# Shaping an antibody against YoeB, side chain by side chain

A tryptophan sits in a strand of our target, just before the chain turns into a helix. Around it lie a sheet with hydrophobic side chains and a few loops. The protein is YoeB, a putative bacterial mRNA interferase, and our binder is an antibody Fv.

Target sequence: MPSDERPLKLTWTLAAWEDYQYWQSQDKKTLKRINALIQDCLRHPFEGIGKPEPLRENLSGFWSRRIDETHRLVYCVDGEALVVIACRYHY

Starting design: VH: QVQLVQSGAEVKKPGSSVKVSCKASGGTSGLNFFGWVRQAPGQGLEWVGSVSVNSGRTNYARKFQGRVTITADKSSNIAYMELTSLRFEDTAVYYCARENFPIVVGSDDYDYGPSDVWGQGTTVTVSS VL: QSALTQPPSASGSPGQSVTISCTGTYNDIRGLNFFSWYQQHAGKVPKLMIFEDKFRPSGVPDRFSGSKSGNTASLTVSGLQAEDEADYYCSSGIAFFRGLVFGGGTKLTVL

A model of the two together, with the target as the first chain:
Amino acid sequence: MPSDERPLKLTWTLAAWEDYQYWQSQDKKTLKRINALIQDCLRHPFEGIGKPEPLRENLSGFWSRRIDETHRLVYCVDGEALVVIACRYHY
Amino acid sequence: QVQLVQSGAEVKKPGSSVKVSCKASGGTSGLNFFGWVRQAPGQGLEWVGSVSVNSGRTNYARKFQGRVTITADKSSNIAYMELTSLRFEDTAVYYCARENFPIVVGSDDYDYGPSDVWGQGTTVTVSS
Amino acid sequence: QSALTQPPSASGSPGQSVTISCTGTYNDIRGLNFFSWYQQHAGKVPKLMIFEDKFRPSGVPDRFSGSKSGNTASLTVSGLQAEDEADYYCSSGIAFFRGLVFGGGTKLTVL
């Protein structure tokens, strides 16, 4: 985990950013949940709210947290970046 | 803006090893990977593996697991691909490539769309 | 390991539209398996045309479009021009070259 002196940089794939914009226009409650998950990821990427779990096989190195029964926040850490891969649908 | 220059052609015997270098000129502030792709004569593209410049994390195609090592030197901006136990079917042009895919929110400015850059290719010929 | 199937060839006349398919055997209902398309003219290095299923890099004309339905990606070239004659490769994987697999390629001929 990076130190408090150099926090993780929040980074998005274009697909993930498109998912985020979808929630901005469609569902304020879900957006608030996603924001809480992201804030928690920035503090401790591999533990905390949303039942963080590592993904396997061709997704090894990625992590998932639960947004709700249908949707997941999928992300990884690469150096000093927290990279959001998706925040809509279930992988 | 960014250019990739690869080391020169190699002729190798079966069972030997080859190490190809790829030097990037110019930098990037986003996610930064070197990928290696090969193309045998008259054939299609085949992914070999990749390395993250920022973290050093590698991923290899299953076909090459155990025979390939990919590294990157962040300070010199050079990536290397070493392939061991060479076989005749390893004869190919080996390309390095870089792709950047980030939007970074609340951090340094950078291009947010992908920009692929390919090296010129390095011909490796395996013959007895 | 997953495989990507492309037709070996495709053709069209100038001004027409051509669609090249790319079908994976690997499960993409997870939503994380991104498709990309690469163009390669004879004797040249490949060039990225489409990434993350549907996005175009800067400098790629909007007559190139990508889509995905289930485990099949499609590249559509509209307003076909002579310079579009090339080999086209799909790939699937995630944005960091992770798990990247290439299709066998499609030779596009402009008649």

Every structure and binding effect here is computed, and none is measured. Numbering runs sequentially along each chain. Residues marked heavy or light belong to the antibody, and unmarked ones belong to YoeB.

At the start, heavy I103 pairs its backbone with that tryptophan, W12, while heavy S52 and heavy S55 hydrogen-bond to D78. Light E52 bonds to the backbone of L14 and A15, and light F96 lies against F62, C76 and V83. Each round modifies the running best, initially this design, and its changes stay only if it comes out ahead.

## Round 1: heavy P102->F, heavy Y112->D, light R30->G

Predicted binding is improved, and all three changes go forward. In CDR-H3, the proline only grazes T11 and W12, whereas phenylalanine covers T11, T13 and V83. Heavy 112 has no lasting contact either way, and light 30 stays peripheral. The ring plausibly fills vacant space on the sheet, though we cannot separate its effect from the others.

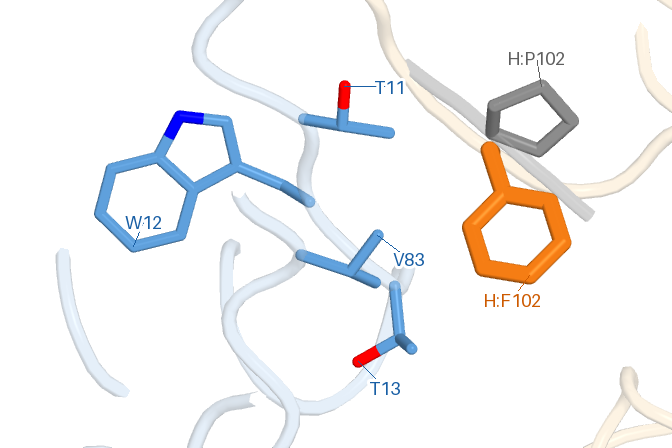
Heavy P102->F beside T11, W12, T13 and V83, with the old side chain gray, the new one orange and target residues blue. Each close-up shows one of several predicted models, with close polar atoms joined by dashes; the discussion ignores those that don't recur across predictions.

## Round 2: heavy I103->F, heavy Y110->V, light E52->Y

Here predicted binding is sharply reduced. Heavy F103 keeps the backbone bond to W12, but heavy 110 lets go of L14. Tyrosine at light 52 packs against T13 and A15, giving up glutamate's bonds to the L14 and A15 backbone. That may be costly, since a carboxylate suits the free amides at a helix's start.

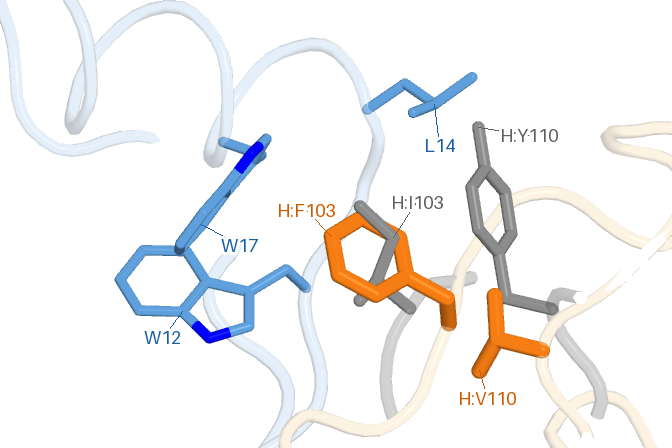
Heavy I103->F and heavy Y110->V, with W12, L14 and W17.

## Round 3: heavy F101->L, heavy I103->G, light L32->Q

This combination greatly reduces predicted binding. Glycine at heavy 103 loses both the W12 backbone bond and the packing on L14 and W17, so a side chain here probably helps seat the loop. Heavy 101 loses its faint contacts, and light 32, in CDR-L1, moves from L59 to Y91.

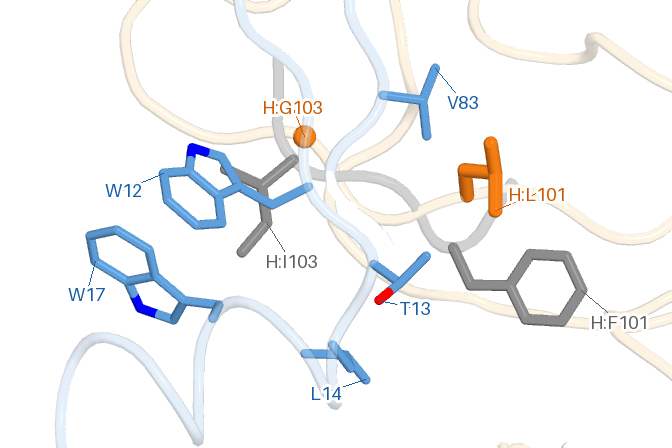
Heavy I103->G and heavy F101->L, with W12, T13, L14 and W17.

## Round 4: heavy V104->Y, light G30->N, light G31->I

Predicted binding is essentially unchanged, so the running best stands. Tyrosine at heavy 104 rests on K9 just as valine does, and light N30 makes no lasting contact. Light I31 reaches Y89, H90 and Y91, but CDR-L3 loses contacts with C76 and S60. Gains and losses may simply cancel.

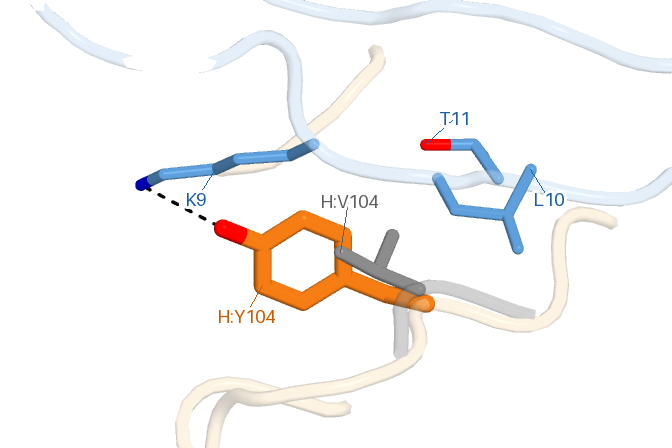
Heavy V104->Y, with K9, L10 and T11.

## Round 5: heavy F101->W, light F51->W, light F55->L

Predicted binding is much reduced, and no reliable pose emerges. In the running best, light F51 and light F55 both lie against L14, with heavy F101 close by. Two tryptophans might crowd that spot, but we have no new contacts to check.

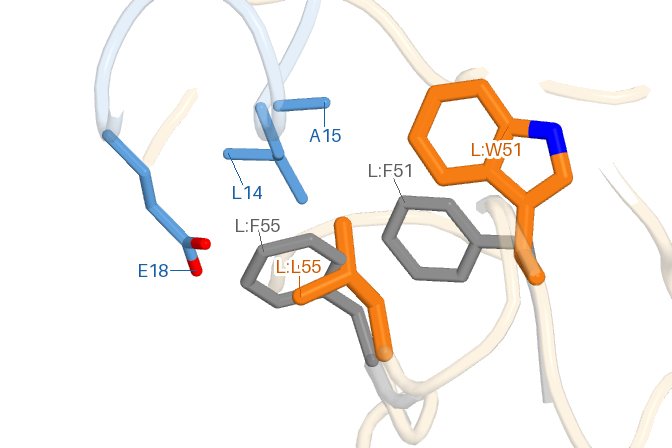
Light F55->L and light F51->W, with L14, A15 and E18.

## Round 6: heavy S52->P, heavy R57->Y, light F96->Y

The result is reduced predicted binding. CDR-H2 gives up its hold on D78: proline lacks serine's hydroxyl, tyrosine lacks arginine's charge, and the heavy S55 bond goes too. Heavy Y57 lies on S60 and G61 instead. Light Y96 bonds to D78 but leaves V83, apparently too little compensation.

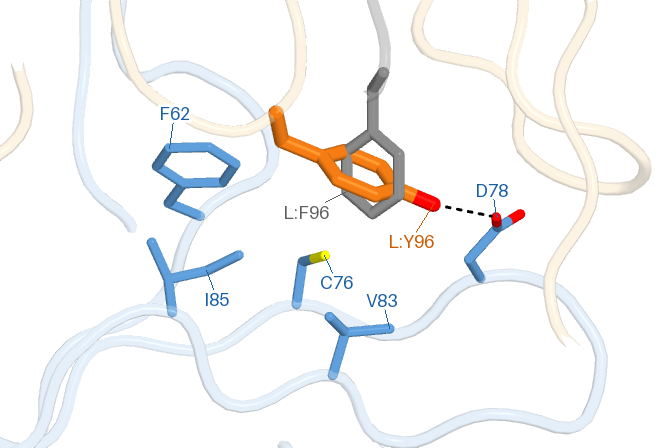
Light F96->Y, with F62, C76, D78 and V83.

## Round 7: light I29->F, light G30->N, light F55->V

We see a large reduction in predicted binding. Light 29 adds N58 to its L59 contact, and light 30 settles against Y91. In CDR-L2, however, valine cannot reach L14 and A15 as phenylalanine does. Uncovering that nonpolar patch on the helix is a likely cause.

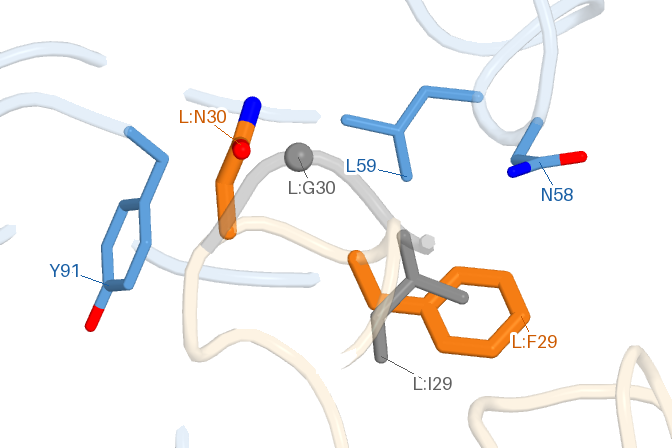
Light I29->F and light G30->N, with N58, L59 and Y91.

## Round 8: heavy S55->Y, light I29->M, light F96->R

Binding is predicted to be strongly reduced. Arginine at light 96 abandons F62, C76 and V83, a greasy surface ill suited to a charge. Heavy Y55 packs on V77 and D78 without serine's hydrogen bond, and heavy R57 loses its bonds to both. Light M29 only brushes N58 and L59.

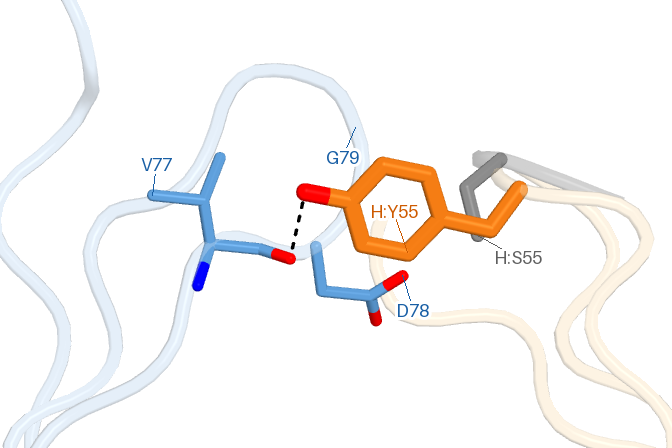
Heavy S55->Y, with V77, D78 and G79.

## Round 9: heavy S55->K, light L32->R, light F96->G

These changes leave predicted binding far reduced, with no trustworthy placement of the antibody. They remove a hydroxyl that bonds to D78, a leucine on L59 and a ring on F62. Losing so much nonpolar cover could be responsible, but that remains a guess.

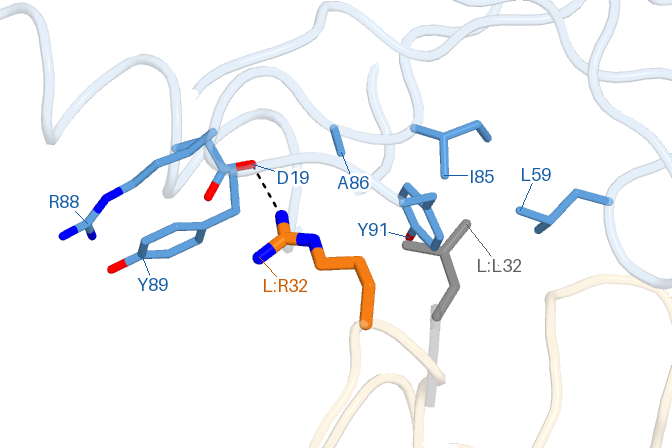
Light L32->R, with L59, I85, R88 and Y91.

## Round 10: heavy F34->Y, heavy F102->P, light F96->L, light R98->S

Predicted binding is reduced, and the pose shifts. Proline at heavy 102 gives up the packing on T11, T13 and V83, and the neighbouring backbone bond to W12 disappears. Light L96 finds no stable partner, light 98 trades a backbone bond with S60 for one with N58, and heavy 34 stays out of contact. With the whole antibody displaced, blame is hard to assign.

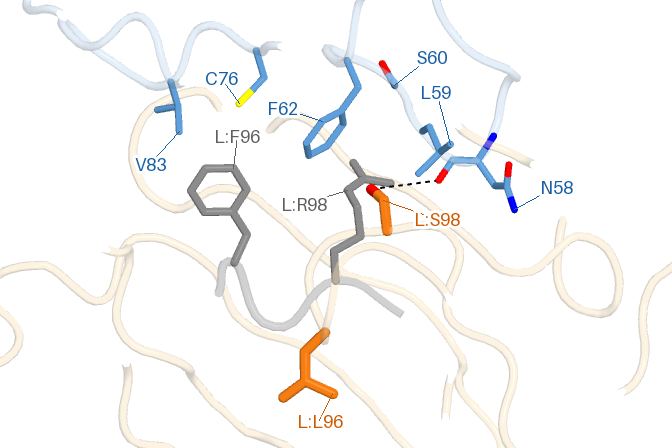
Light R98->S and light F96->L, with N58, S60, F62 and C76.

## Round 11: light N33->G, light A95->P, light G99->N

Together these improve predicted binding and give us a new running best. None of the old residues holds a contact. Now, in CDR-L3, light P95 rests on I85 and light N99 hydrogen-bonds to N58, while light G33 stays clear. Proline may also stiffen the loop. Notice that heavy S55 and heavy R57 release D78, so those bonds appear dispensable here.

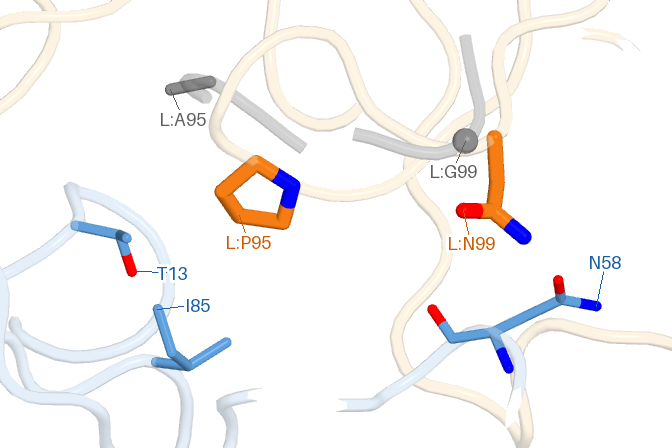
Light A95->P and light G99->N, with T13, N58 and I85.

## Round 12: heavy V105->W, light G30->M, light E52->D

A steep reduction in predicted binding follows. Heavy W105 keeps valine's backbone bond to L10 but loses its packing, and light 30 still only skims Y91. Aspartate at light 52 keeps the charge yet loses the bonds to the L14 and A15 backbone. Being one carbon shorter, it probably cannot reach.

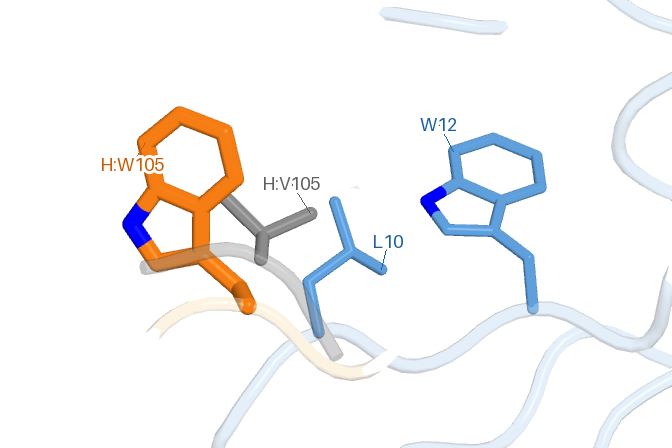
Heavy V105->W, with L10 and W12.

## Round 13: heavy F102->R, light G31->I, light F96->Y

Predicted binding is heavily reduced. Arginine at heavy 102 keeps T11 but leaves T13 and V83. Light Y96 bonds to D78 at the expense of F62 and C76, while light I31 gains Y91. Both polar replacements uncover part of the sheet, which likely outweighs the gains.

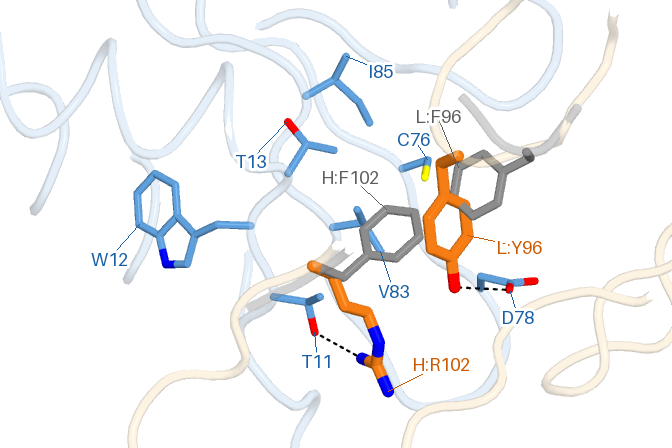
Light F96->Y and heavy F102->R, with T11, T13, C76, D78 and V83.

## Round 14: heavy L31->I, heavy F102->L, light L32->I

For this trio, predicted binding is reduced. Heavy 31, in CDR-H1, slides from V83 to A81, and leucine at heavy 102 touches the same residues as phenylalanine. Light 32 keeps L59 and V74, exchanging Y91 for F62 and I85. The contacts offer no clear explanation.

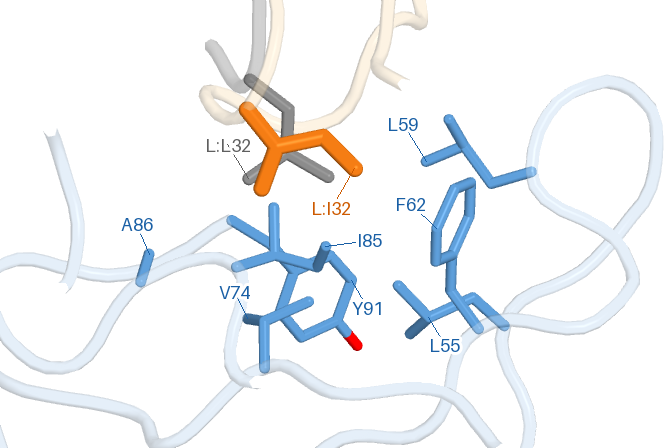
Light L32->I, with L59, F62, V74, I85 and Y91.

## Round 15: heavy I103->H, light F55->Y, light F96->T

The computed effect is greatly reduced binding. Heavy H103 keeps the W12 backbone bond but leaves L14. Threonine at light 96 hardly reaches F62 and loses C76 and V83. Light Y55 gains A15 and a hydrogen bond to E18, seemingly a poor return for the lost hydrophobic packing.

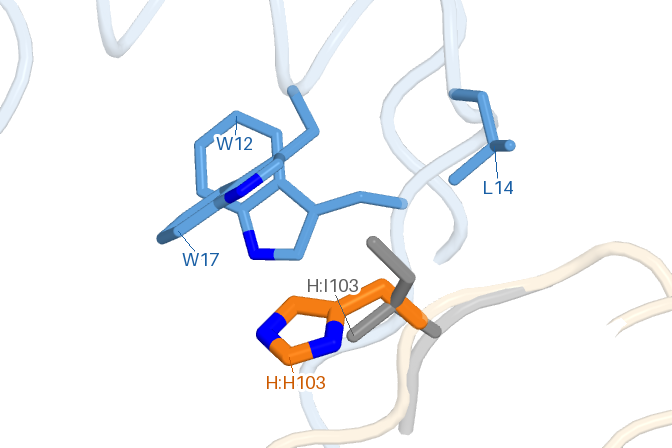
Heavy I103->H, with W12, L14 and W17.

## Round 16: heavy F101->A, light D28->V, light F34->L

Predicted binding is reduced by a wide margin. Light 28 loses its backbone bond to N58, light 34 gains A15, and heavy 101 loses only glancing contacts with W12, T13 and L14. These shifts seem small for the outcome, so the original residues may support the antibody's own loops.

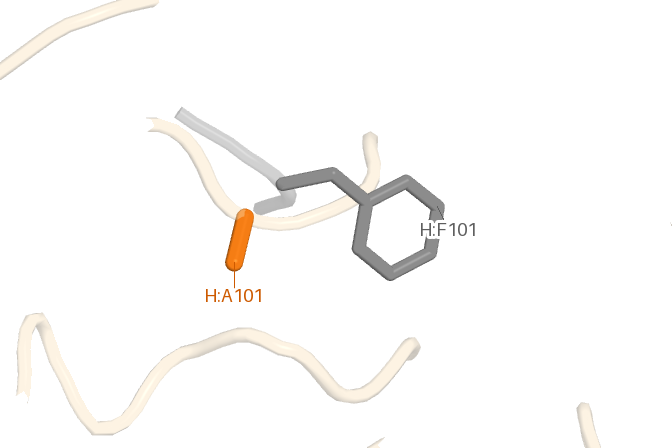
A close-up of heavy F101->A, with no target residue near enough to draw.

## Round 17: heavy V53->P, heavy E99->V, heavy Y110->P, light F96->L

With these four, predicted binding is improved, and the running best takes them all. The heavy positions have no lasting target contact before or after, so any benefit from them is presumably through loop shape. Light L96 keeps F62 and C76 but releases V83, and heavy S55 regains D78. The same leucine loses its contacts in round 10, so its fit seems to depend on its surroundings.

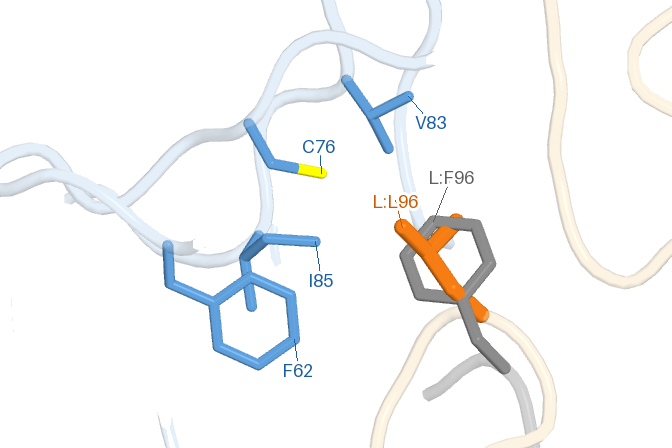
Light F96->L, with F62, C76, V83 and I85.

## Round 18: heavy F102->P, heavy D112->F, light G30->R, light P95->A

Predicted binding is drastically reduced. Heavy P102 loses T11, W12, T13 and V83, and heavy I103 loses its backbone bond and its packing on L14 and W17. As in round 10, proline here may unseat the loop. Heavy 112 also forfeits a salt bridge with K9, and light 95 leaves F62, although light R30 gains L59 and Y91.

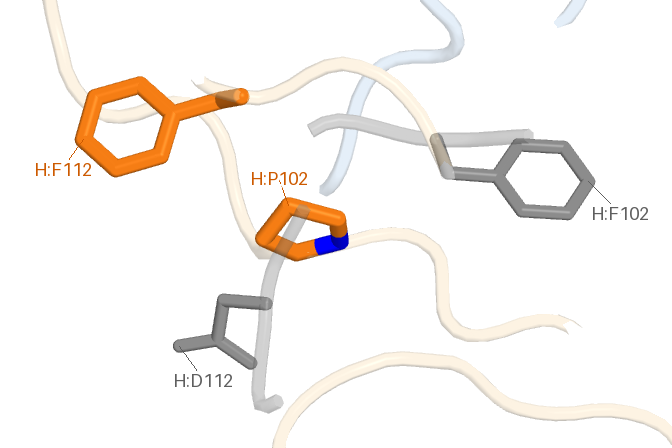
Heavy F102->P and heavy D112->F, with the old binder laid onto the new pose and no target residue near enough to draw.

## What YoeB wants from a binder

The overall best is the round 17 design, carrying the changes from rounds 1, 11 and 17. Its predicted binding is greatly improved over the start, and its modelled interface is confident.

Final design: VH: QVQLVQSGAEVKKPGSSVKVSCKASGGTSGLNFFGWVRQAPGQGLEWVGSVSPNSGRTNYARKFQGRVTITADKSSNIAYMELTSLRFEDTAVYYCARVNFFIVVGSDDPDDGPSDVWGQGTTVTVSS VL: QSALTQPPSASGSPGQSVTISCTGTYNDIGGLGFFSWYQQHAGKVPKLMIFEDKFRPSGVPDRFSGSKSGNTASLTVSGLQAEDEADYYCSSGIPLFRNLVFGGGTKLTVL

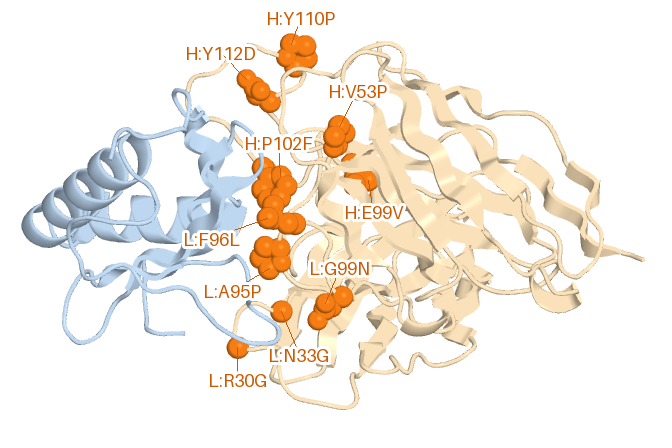
The final complex, with the target pale blue, the binder pale orange and side chains that differ from the start as orange spheres.

Because changes always come in groups, each lesson is an inference. Along the tryptophan's strand, the predictions favor phenylalanine at heavy 102, covering T11 through T13 and V83, and isoleucine at heavy 103, pairing with the W12 backbone and packing on L14 and W17. On the helix, they favor the rings of light F51 and light F55 against L14.

Across the sheet and neighbouring loops, they favor nonpolar side chains: light L32 on L59 and Y91, light P95 on F62 and I85, and leucine or phenylalanine at light 96 on F62 and C76. Polar partners complete the site, with heavy D112 at K9, light K54 at E18, light R98 at the N58 and S60 backbone, and heavy S52 and heavy S55 at D78.

The predictions disfavor proline or arginine at heavy 102, glycine at heavy 103, and polar or tiny residues at light 96. They also argue for leaving heavy F101 and light E52 alone, although neither is among the final design's main contacts. Above all, they warn against trading hydrophobic cover for an extra hydrogen bond.